The target is a DAGKc domain-containing protein from Limosilactobacillus, possibly a single domain of it: MKKYLFLINPAAGSGKAADVWCLLQTLLAKENVDYDFCFSKHPGHPRAIANDTGKQRKYGCLVVVGGDGTLHEVIDGLYQQAKQEKMMVAYIPAGTGNDFARGYGISTDPRIALQQVLKNDRPWEINIGCFQELNSGKHGIFLNNIGIGFDAAIVHATNHSRLKSFLNYHHLGTLSYIAKAIHVFFTQPTFQTVIKDRTGVVTLSRTFLLITSNHPYIGGGIVLAPDAKIDHHELELVVVEKRNWWSLLVAMLMFAGGRLIYSRQARVVHARKLEYQIGSPQDCQLDGEEPGKMPYYLRLTCDSYPFWEKPL

The starting design is a 64-residue minibinder: DDDDEEEETRRRFREFMARYRRAKAEDPGQSEEDWLRRFLEEFEGVPARLLVRLFEEWADEEAR

In silico complex, binder last:
């Protein structure tokens, strides 16, 4: 019986995913696993393959070999079929950031990650975020986080730079992180944010960054939300306001050190459903992608998705 | 050696903050942004965890 379809994005991790797939084929042969496989060829293709696979119902599990972006596309393609029973997904990380793998407890060693799939004995419901942008009518999911303000401005600056690979090579945890982002730090405006959840409405007049997360990690291993768990079925919103430049610098240093939520400048909200409205056009990042600059009005909800992969 | 570097950084930090406080007392209109840029230049390469600790120590001393 064919239980698995492996979807490989061979370009992920600057080609690392192709090498990972070669190793996985050897291991699958040794285990006598019955599977099919296919390769994605361009952005958007993983989403289309996933959508078609979910409709065909030929397989018990779709195994993604790639990065968080490939996984995002796959789950998004399957999630859009909300009227049908959700197809199981598993993930073998072969990208560069791997924040989902860290948050979910998936090994970055492909041999161990494959065993987390093959030795699994039950579905695991994991937390996914859902958004609706009320101005444009756009909707979708996020697996890791959605951020507005400074976080998104850093993503924007990084994505429009040929130095992206070079910067990822270098160690964070020094003031150099702040120095590399210094232009963004000094140019990012504060903005008004109106936050609504079931406990009430809060208006913040000097928001600097605003990040909603499904799990603890952001930016390739920085701990944003240490108490967030991918199976906890709620969202964690972290908001930083600017009182003055010194307190903002301290907050950003604490962020780099994985201690942002302990900053006096940070507000943390836990909710299964929340809304926020941004008073001026701001950049947004959504699982590291850029949906554009606008005065966002987001409704965020927590939902779940069945994974076929035992967490570590 | 690492302890010596941290101790030297601590001395430099305290001296910088003392200069900042004296300057603000003499001319309260001085730009906070300018002092922050000077801070980032002077403490380039210092680990963020050390700087946070130094700010915490400084804040505790100011609260006395």
């Amino acid at each position: 019986m064919k239980k698995y379809l492996f979807l490989i994005n061979p370009a992920a991790g600057s080609g690392k995913a192709a090498d990972v797939w070669c190793l996985l084929q050897t291991l699958l042969a040794k285990e006598n696993v019955d599977y099919d496989f296919c390769f994605s060829k361009h952005p958007g293709h993983p989403r289309a393959i996933a959508n078609d696979t979910g409709k065909q119902r030929k397989y018990g599990c779709l195994v993604v070999v790639g990065g968080d972006g490939t996984l995002h596309e796959v789950i998004d393609g399957l999630y859009q079929q909300a009227k049908q029973e959700k197809m199981m997904v598993a993930y073998i990380p072969a990208g560069t950031g791997n924040d989902f793998a860290r948050g979910y407890g998936i090994s970055t060693d492909p041999r161990i990650a494959l065993q987390q799939v093959l030795k699994n004995d039950r579905p695991w419901e994991i937390n996914i975020g859902c958004f609706q942008e009320l101005n444009s009518g756009k909707h979708g999911i996020f697996l890791n986080n959605i951020g507005i303000g400074f976080d998104a401005a850093i993503v924007h600056a990084t994505n429009h730079s040929r130095l992206k690979s070079f910067l990822n090579y270098h160690h964070l945890g020094t003031l150099s992180y702040i120095a590399k982002a210094i232009h963004v730090f000094f140019t990012q405006p504060t903005f008004q944010t109106v936050i609504k959840d079931r406990t009430g409405v809060v208006t913040l007049s000097r928001t600097f960054l605003l990040i909603t997360s499904n799990h603890p990690y952001i930016g390739g291993g920085i701990v944003l939300a240490p108490d967030a768990k991918i199976d906890h079925h709620e969202l964690e919103l972290v908001v930083v306001e600017k009182r003055n430049w010194w307190s903002l610098l301290v907050a950003m240093l604490m962020f780099a050190g994985g201690r942002l939520i302990y900053s006096r400048q940070a507000r943390v909200v836990h909710a299964r459903k929340l809304e926020y409205q941004i008073g001026s056009p701001q950049d947004c990042q959504l699982d590291g992608e850029e949906p554009g600059k606008m005065p966002y009005y987001l409704r965020l909800t927590c939902d779940s998705y069945p994974f076929w992969e035992k967490p570590l | 050696d690492d302890d010596d570097e941290e101790e030297e950084t601590r001395r430099r930090f305290r001296e910088f903050m003392a200069r900042y406080r004296r300057a603000k007392a003499e001319d309260p209109g001085q730009s906070e942004e300018d002092w922050l840029r000077r801070f980032l230049e002077e403490f380039e390469g210092v680990p963020a965890r050390l700087l946070v600790r130094l700010f915490e120590e400084w804040a505790d001393e100011e609260a006395r």

The site is largely helical and hydrophobic, lined by the target's Phe185, Phe186, Trp245, Trp246, Ser247, Leu249, Val250, Leu253 and Met254, with Asn244 and Arg264 on nearby loops. Three binder helices meet it: the first through Tyr20, the second through residues including Glu32, Glu33, Leu36 and Phe39, and the third through Leu51, Val52 and Phe55. All structures and outcomes here are computed, not measured.

What happens with Phe43→Ile, at a second-helix residue that only grazes the target's Leu175? By the model, this variant is less likely to bind, so the starting design remains the running best. No reliable pose emerges, and so faint an original contact does not explain the loss.

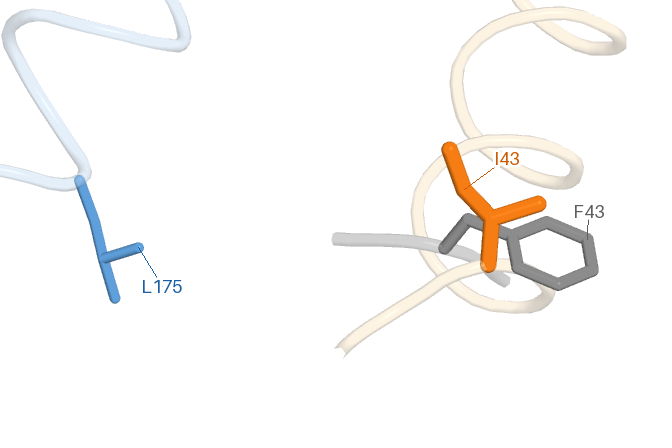
Phe43→Ile beside target Leu175, with the old side chain gray, the new one orange and the target blue. Each close-up shows one of several predicted models, with close polar atoms joined by dashes; the text follows the consensus of the predictions, so the two can differ.

Ala59, on the binder's third helix, has no consistent contact with the target, so what does Ala59→Glu do? The model finds it more likely to bind, and it becomes the running best. Glu59 forms a salt bridge with the target's Arg264, suggesting that the longer side chain reaches a polar rim that alanine cannot.

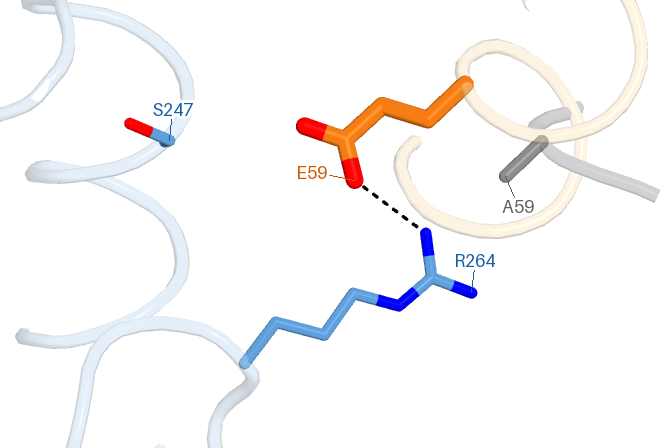
Ala59→Glu with target Ser247 and Arg264.

How does Phe55→His fare, given that this third-helix ring rests on the target's Trp246, Leu249 and Val250? Binding is less likely, by the model, and Phe55 stays. Histidine still meets Trp246 and Val250 but trades Leu249 for Ser247. Its polar ring probably suits this oily patch less well.

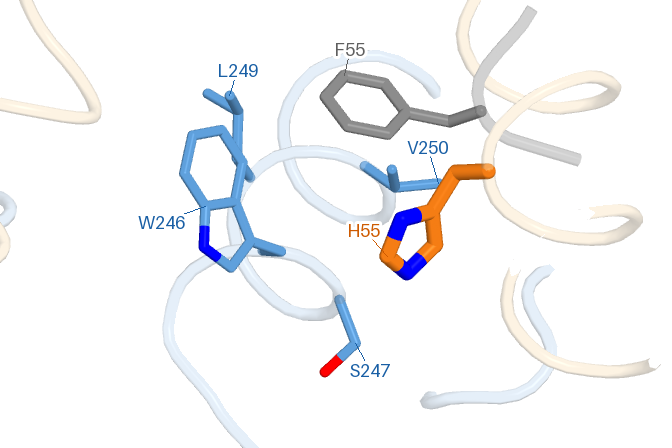
Phe55→His with target Trp246, Ser247, Leu249 and Val250.

What if Glu59→Leu replaces the binder's new partner for target Arg264? The design is predicted to be less likely to bind than the running best. Leucine merely brushes Val250, and binder Leu40 loses contact with target Leu249. It seems to give up the salt bridge while finding little packing in return.

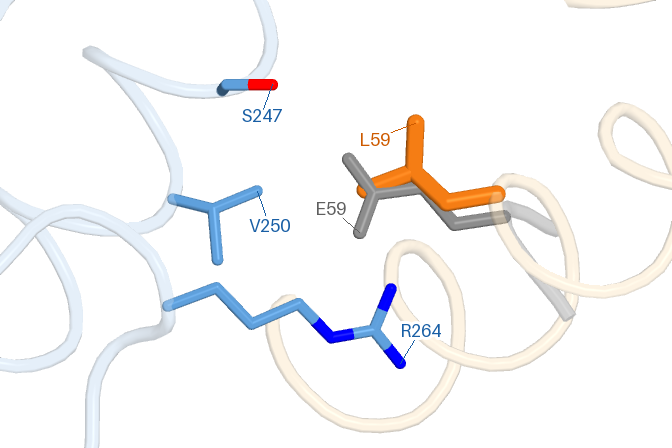
Glu59→Leu with target Ser247, Val250 and Arg264.

On the second helix, Glu33 lies against the target's Phe186; what comes of Glu33→Phe? The model rates this variant far less likely to bind, and it is dropped. It cannot be placed on the target with confidence, so there are no new contacts to supply a reason. An aromatic neighbor alone is evidently a poor guide to where a ring belongs.

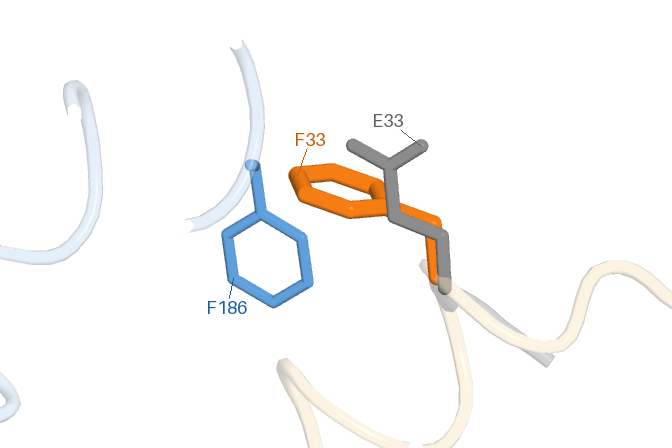
Glu33→Phe near target Phe186, with the variant laid onto the earlier design's pose.

What does Phe55→Leu do where the binder's ring covers target Trp246, Leu249 and Val250? This design is far more likely to bind, by the model, and Leu55 joins Glu59 in the running best. Leucine keeps the same partners. Around it, binder Glu56 now meets Val250, binder Trp58 meets Trp246, and Glu59 hydrogen-bonds to the backbone of target Ser247, although binder Leu40 leaves Leu249. A smaller side chain that is still hydrophobic may let the third helix settle closer.

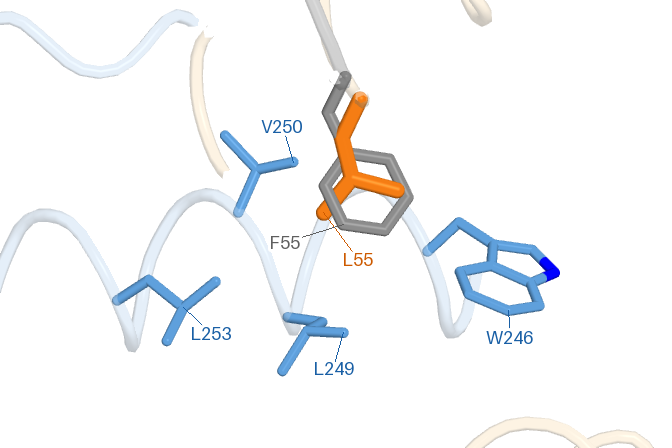
Phe55→Leu with target Trp246, Leu249, Val250 and Leu253.

Binder Glu59 now touches target Ser247, bonds to its backbone and pairs with Arg264, so how does Glu59→Gln compare? It is about as likely to bind in the model, and glutamate is retained. Glutamine gives up the salt bridge but hydrogen-bonds to Ser247, which suggests that the charge is dispensable once Leu55 is present.

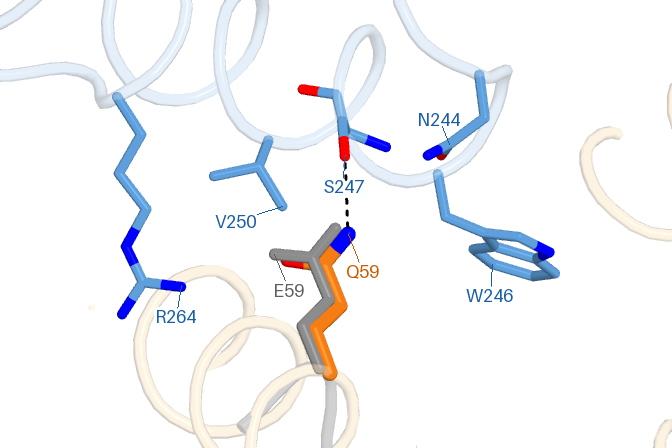
Glu59→Gln with target Asn244, Ser247 and Arg264.

What follows from Glu32→Phe, where the second-helix glutamate leans on target Trp245 and hydrogen-bonds to Trp246? By the model, binding becomes far less likely. The ring touches target Phe186 and both tryptophans, but its position's hydrogen bond is gone, as is the one from binder Tyr20 to Trp246. Binder Leu36 also loses both tryptophans. The bulky newcomer probably makes its contacts at its neighbors' expense.

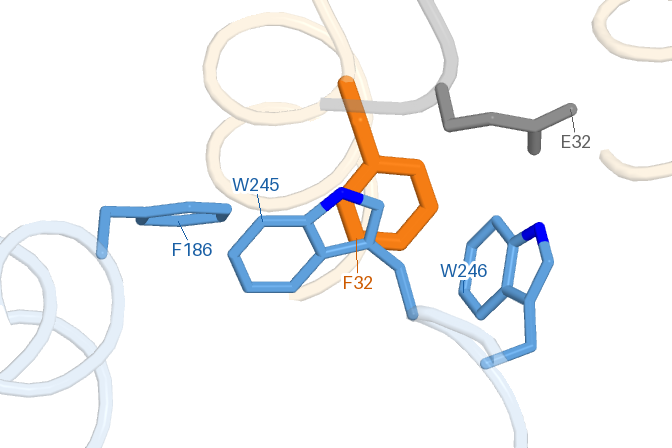
Glu32→Phe with target Phe186, Trp245 and Trp246.

Binder Leu36 sits amid the target's Phe185, Phe186, Trp245, Trp246 and Leu249; what is the effect of Leu36→Tyr? The variant comes out far less likely to bind in the model. Tyrosine keeps those partners and adds hydrogen bonds to the backbone of both tryptophans, while binder Val52 gains target Val250. However, binder Glu32 loses its bond to Trp246, and binder Arg37 leaves Phe186. The larger ring may crowd the second helix out of its preferred seat.

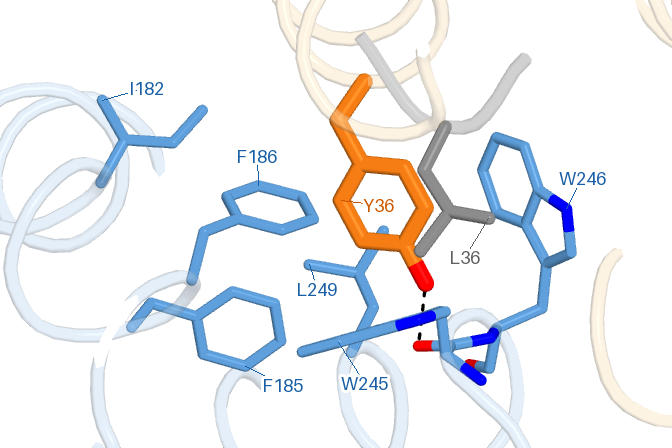
Leu36→Tyr with target Phe185, Phe186, Trp245, Trp246 and Leu249.

How about Leu51→Tyr, at a third-helix residue that just reaches the target's Leu253? The model makes this design far less likely to bind, so Leu51 remains. Tyrosine rests more fully on Leu253, yet the distant bond between binder Glu32 and target Trp246 disappears. The bulk may shift the binder, but the contacts do not clearly explain so large a loss.

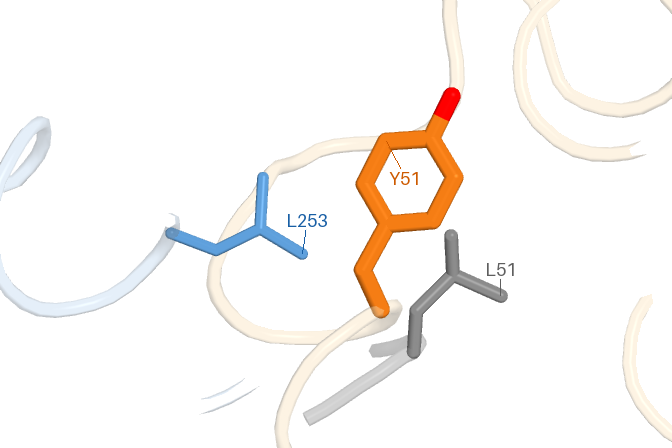
Leu51→Tyr with target Leu253.

What does Leu36→Arg do in the binder's seat among the target's aromatic rings and Leu249? It leaves the design far less likely to bind, by the model. Arginine touches only Trp245, binder Glu32 loses both tryptophans, and binder Glu33 loses target Phe186. Burying a charge is costly, and this hydrophobic cluster probably cannot accommodate a long, charged side chain.

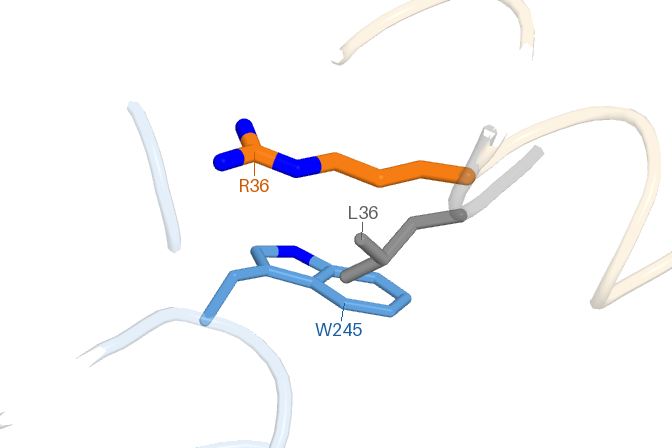
Leu36→Arg near target Trp245, with the old binder laid onto the new pose.

With binder Glu59 still engaging target Ser247 and Arg264, where does Glu59→Ile lead? The predicted likelihood of binding is about the same, and the running best stands. Isoleucine lies against target Trp246 and Ser247, and that packing may offset the lost polar contacts. Binder Glu32 also loses its bond to Trp246, so that loss need not be costly in itself.

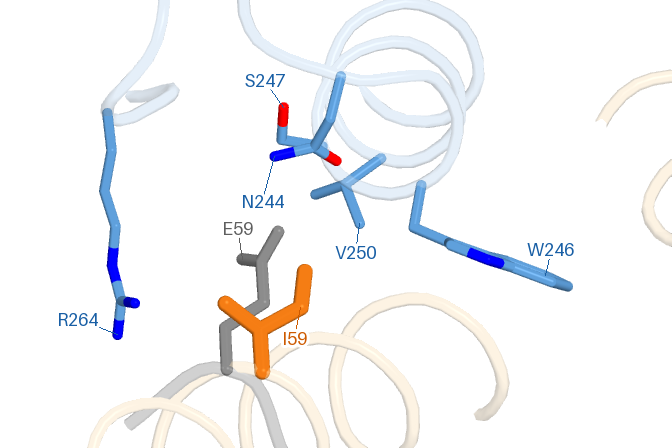
Glu59→Ile with target Trp246, Ser247 and Arg264.

And Glu59→Tyr, replacing the same contacts with target Ser247 and Arg264? This trial gives a design less likely to bind, by the model. Tyrosine touches target Trp246 and Ser247 and hydrogen-bonds to Asn244 and the Ser247 backbone, with no salt bridge. These contacts look favorable and do not explain the decline, though a large, rigid ring may fit the rim awkwardly.

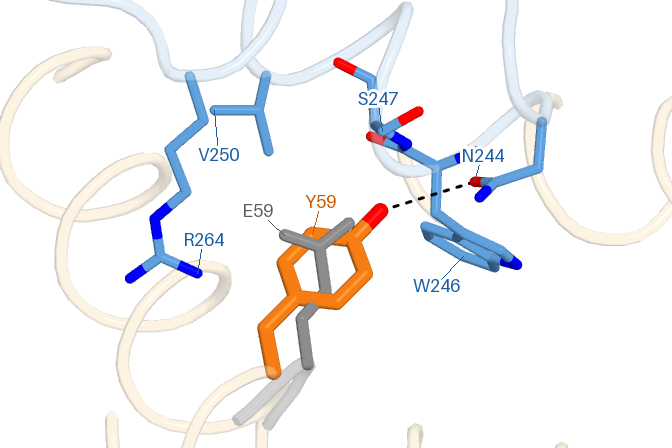
Glu59→Tyr with target Asn244, Trp246, Ser247 and Arg264.

What happens when Glu32→Lys reverses the charge of the binder residue that touches target Trp245 and bonds to Trp246? The model judges binding less likely, and Glu32 stays. Lysine lies along target Phe186 and Trp245 but cannot accept a hydrogen bond with its side chain. Binder Leu36 loses Trp246 and Arg37 loses Phe186, while Glu33 and Leu36 pick up target Ile182. Without its acceptor, the second helix appears to slide.

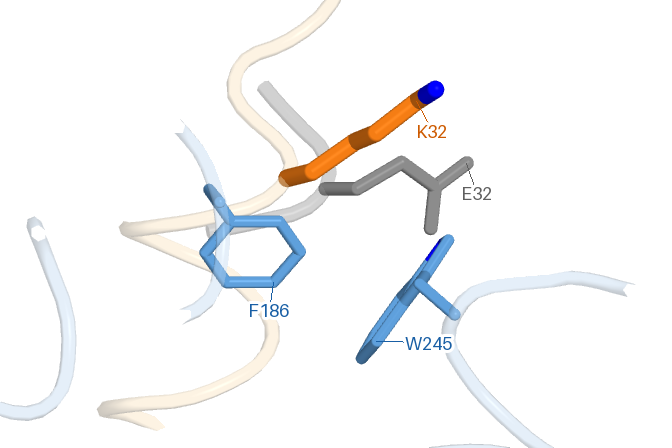
Glu32→Lys near target Phe186 and Trp245, with the old binder laid onto the new pose.

How does Leu36→Val play out, shortening the binder side chain among target Phe185, Phe186, Trp245, Trp246 and Leu249? The result is more likely to bind, by the model, and becomes the running best. Valine keeps every partner but Phe185. Binder Glu32 now lies against Trp246 and moves its hydrogen bond to the Trp245 backbone, and binder Glu33 also reaches Trp245. A compact hydrophobic residue probably lets its neighbors draw nearer.

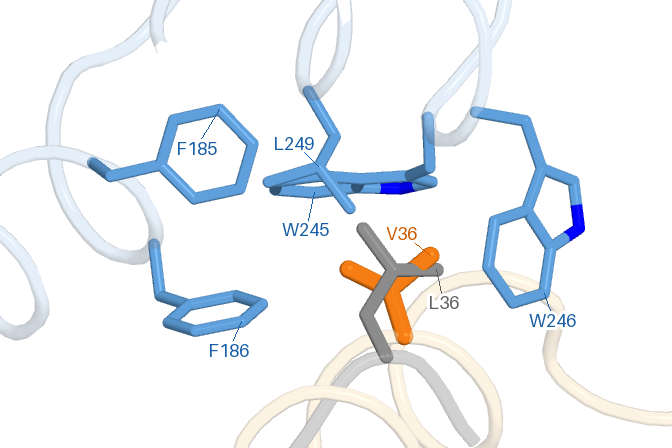
Leu36→Val with target Phe185, Phe186, Trp245, Trp246 and Leu249.

Asp60, on the third helix, has a salt bridge to the target's Arg264; what does Asp60→Glu bring? The model sees the two designs as about equally likely to bind, so aspartate is kept. Glu60 holds the bridge while binder Glu59 loses its own, suggesting that one acidic partner can suffice.

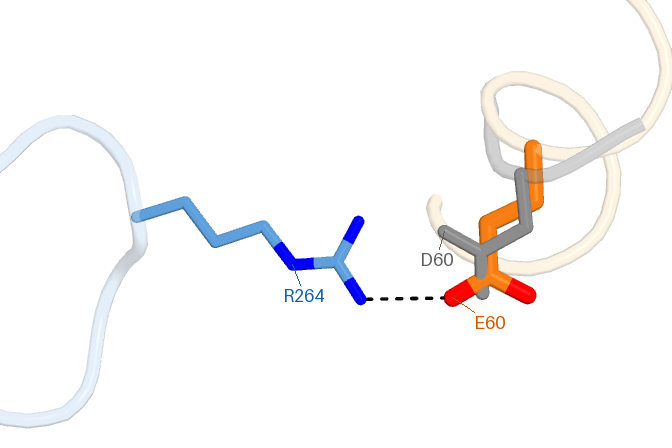
Asp60→Glu with target Arg264.

What about Tyr20→Phe, where the first-helix tyrosine both rests on and hydrogen-bonds to target Trp246? Binding is about as likely as before, by the model, and Tyr20 stays. Phenylalanine preserves the ring contact without the hydrogen bond, so the hydroxyl seems to contribute little.

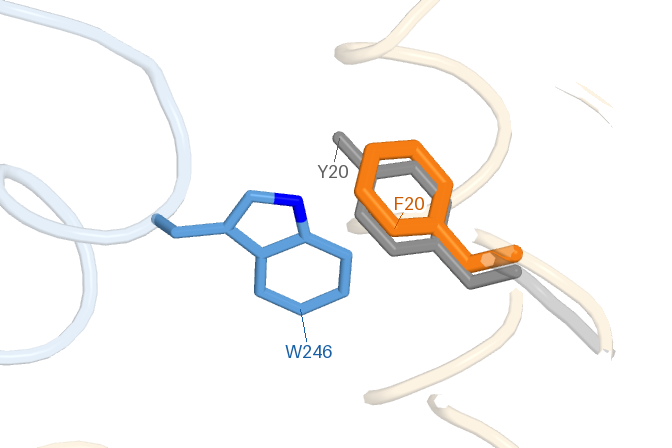
Tyr20→Phe with target Trp246.

The overall best carries the substitutions Leu36→Val, Phe55→Leu and Ala59→Glu. Its interface is predicted with confidence, and the model finds it far more likely to bind than the starting design.

Its sequence is: DDDDEEEETRRRFREFMARYRRAKAEDPGQSEEDWVRRFLEEFEGVPARLLVRLLEEWEDEEAR

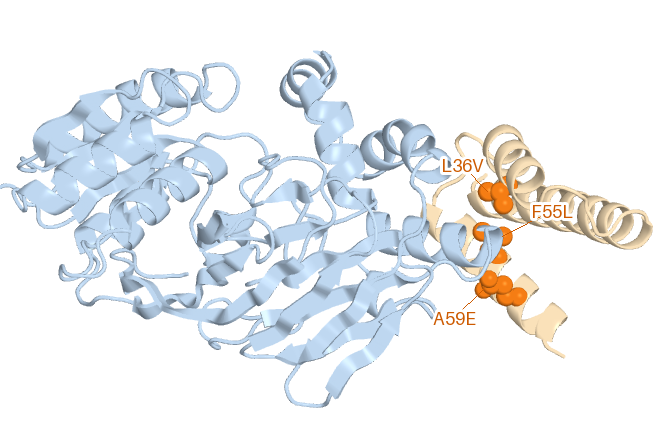
The final complex, with the target pale blue, the binder pale orange and side chains that differ from the start as orange spheres.

Against this target, the predictions favor modestly sized hydrophobic side chains at the center of the interface: valine at binder position 36, against target Phe186, Trp245, Trp246 and Leu249, and leucine at 55, against Trp246, Leu249 and Val250. Binder Met17, Tyr20, Phe39 and Trp58 also surround Trp246, although only position 20 is varied, and there phenylalanine serves about as well.

Around that center, the predictions favor keeping the binder's Glu32 as a hydrogen-bond acceptor by the tryptophans, along with Glu33, Phe43 and Leu51. Binder Glu59 and Asp60 pair with target Arg264, but this rim is more forgiving: with Leu55 present, glutamine or isoleucine at 59 does about as well, as does glutamate at 60. The choices to avoid, by the model, are phenylalanine at 32 or 33, tyrosine at 36, 51 or 59, lysine at 32, arginine at 36, isoleucine at 43, histidine at 55 and, at least alongside Phe55, leucine at 59. Although the site is rich in aromatic rings, the predictions favor side chains that leave their neighbors room to pack over the addition of more rings.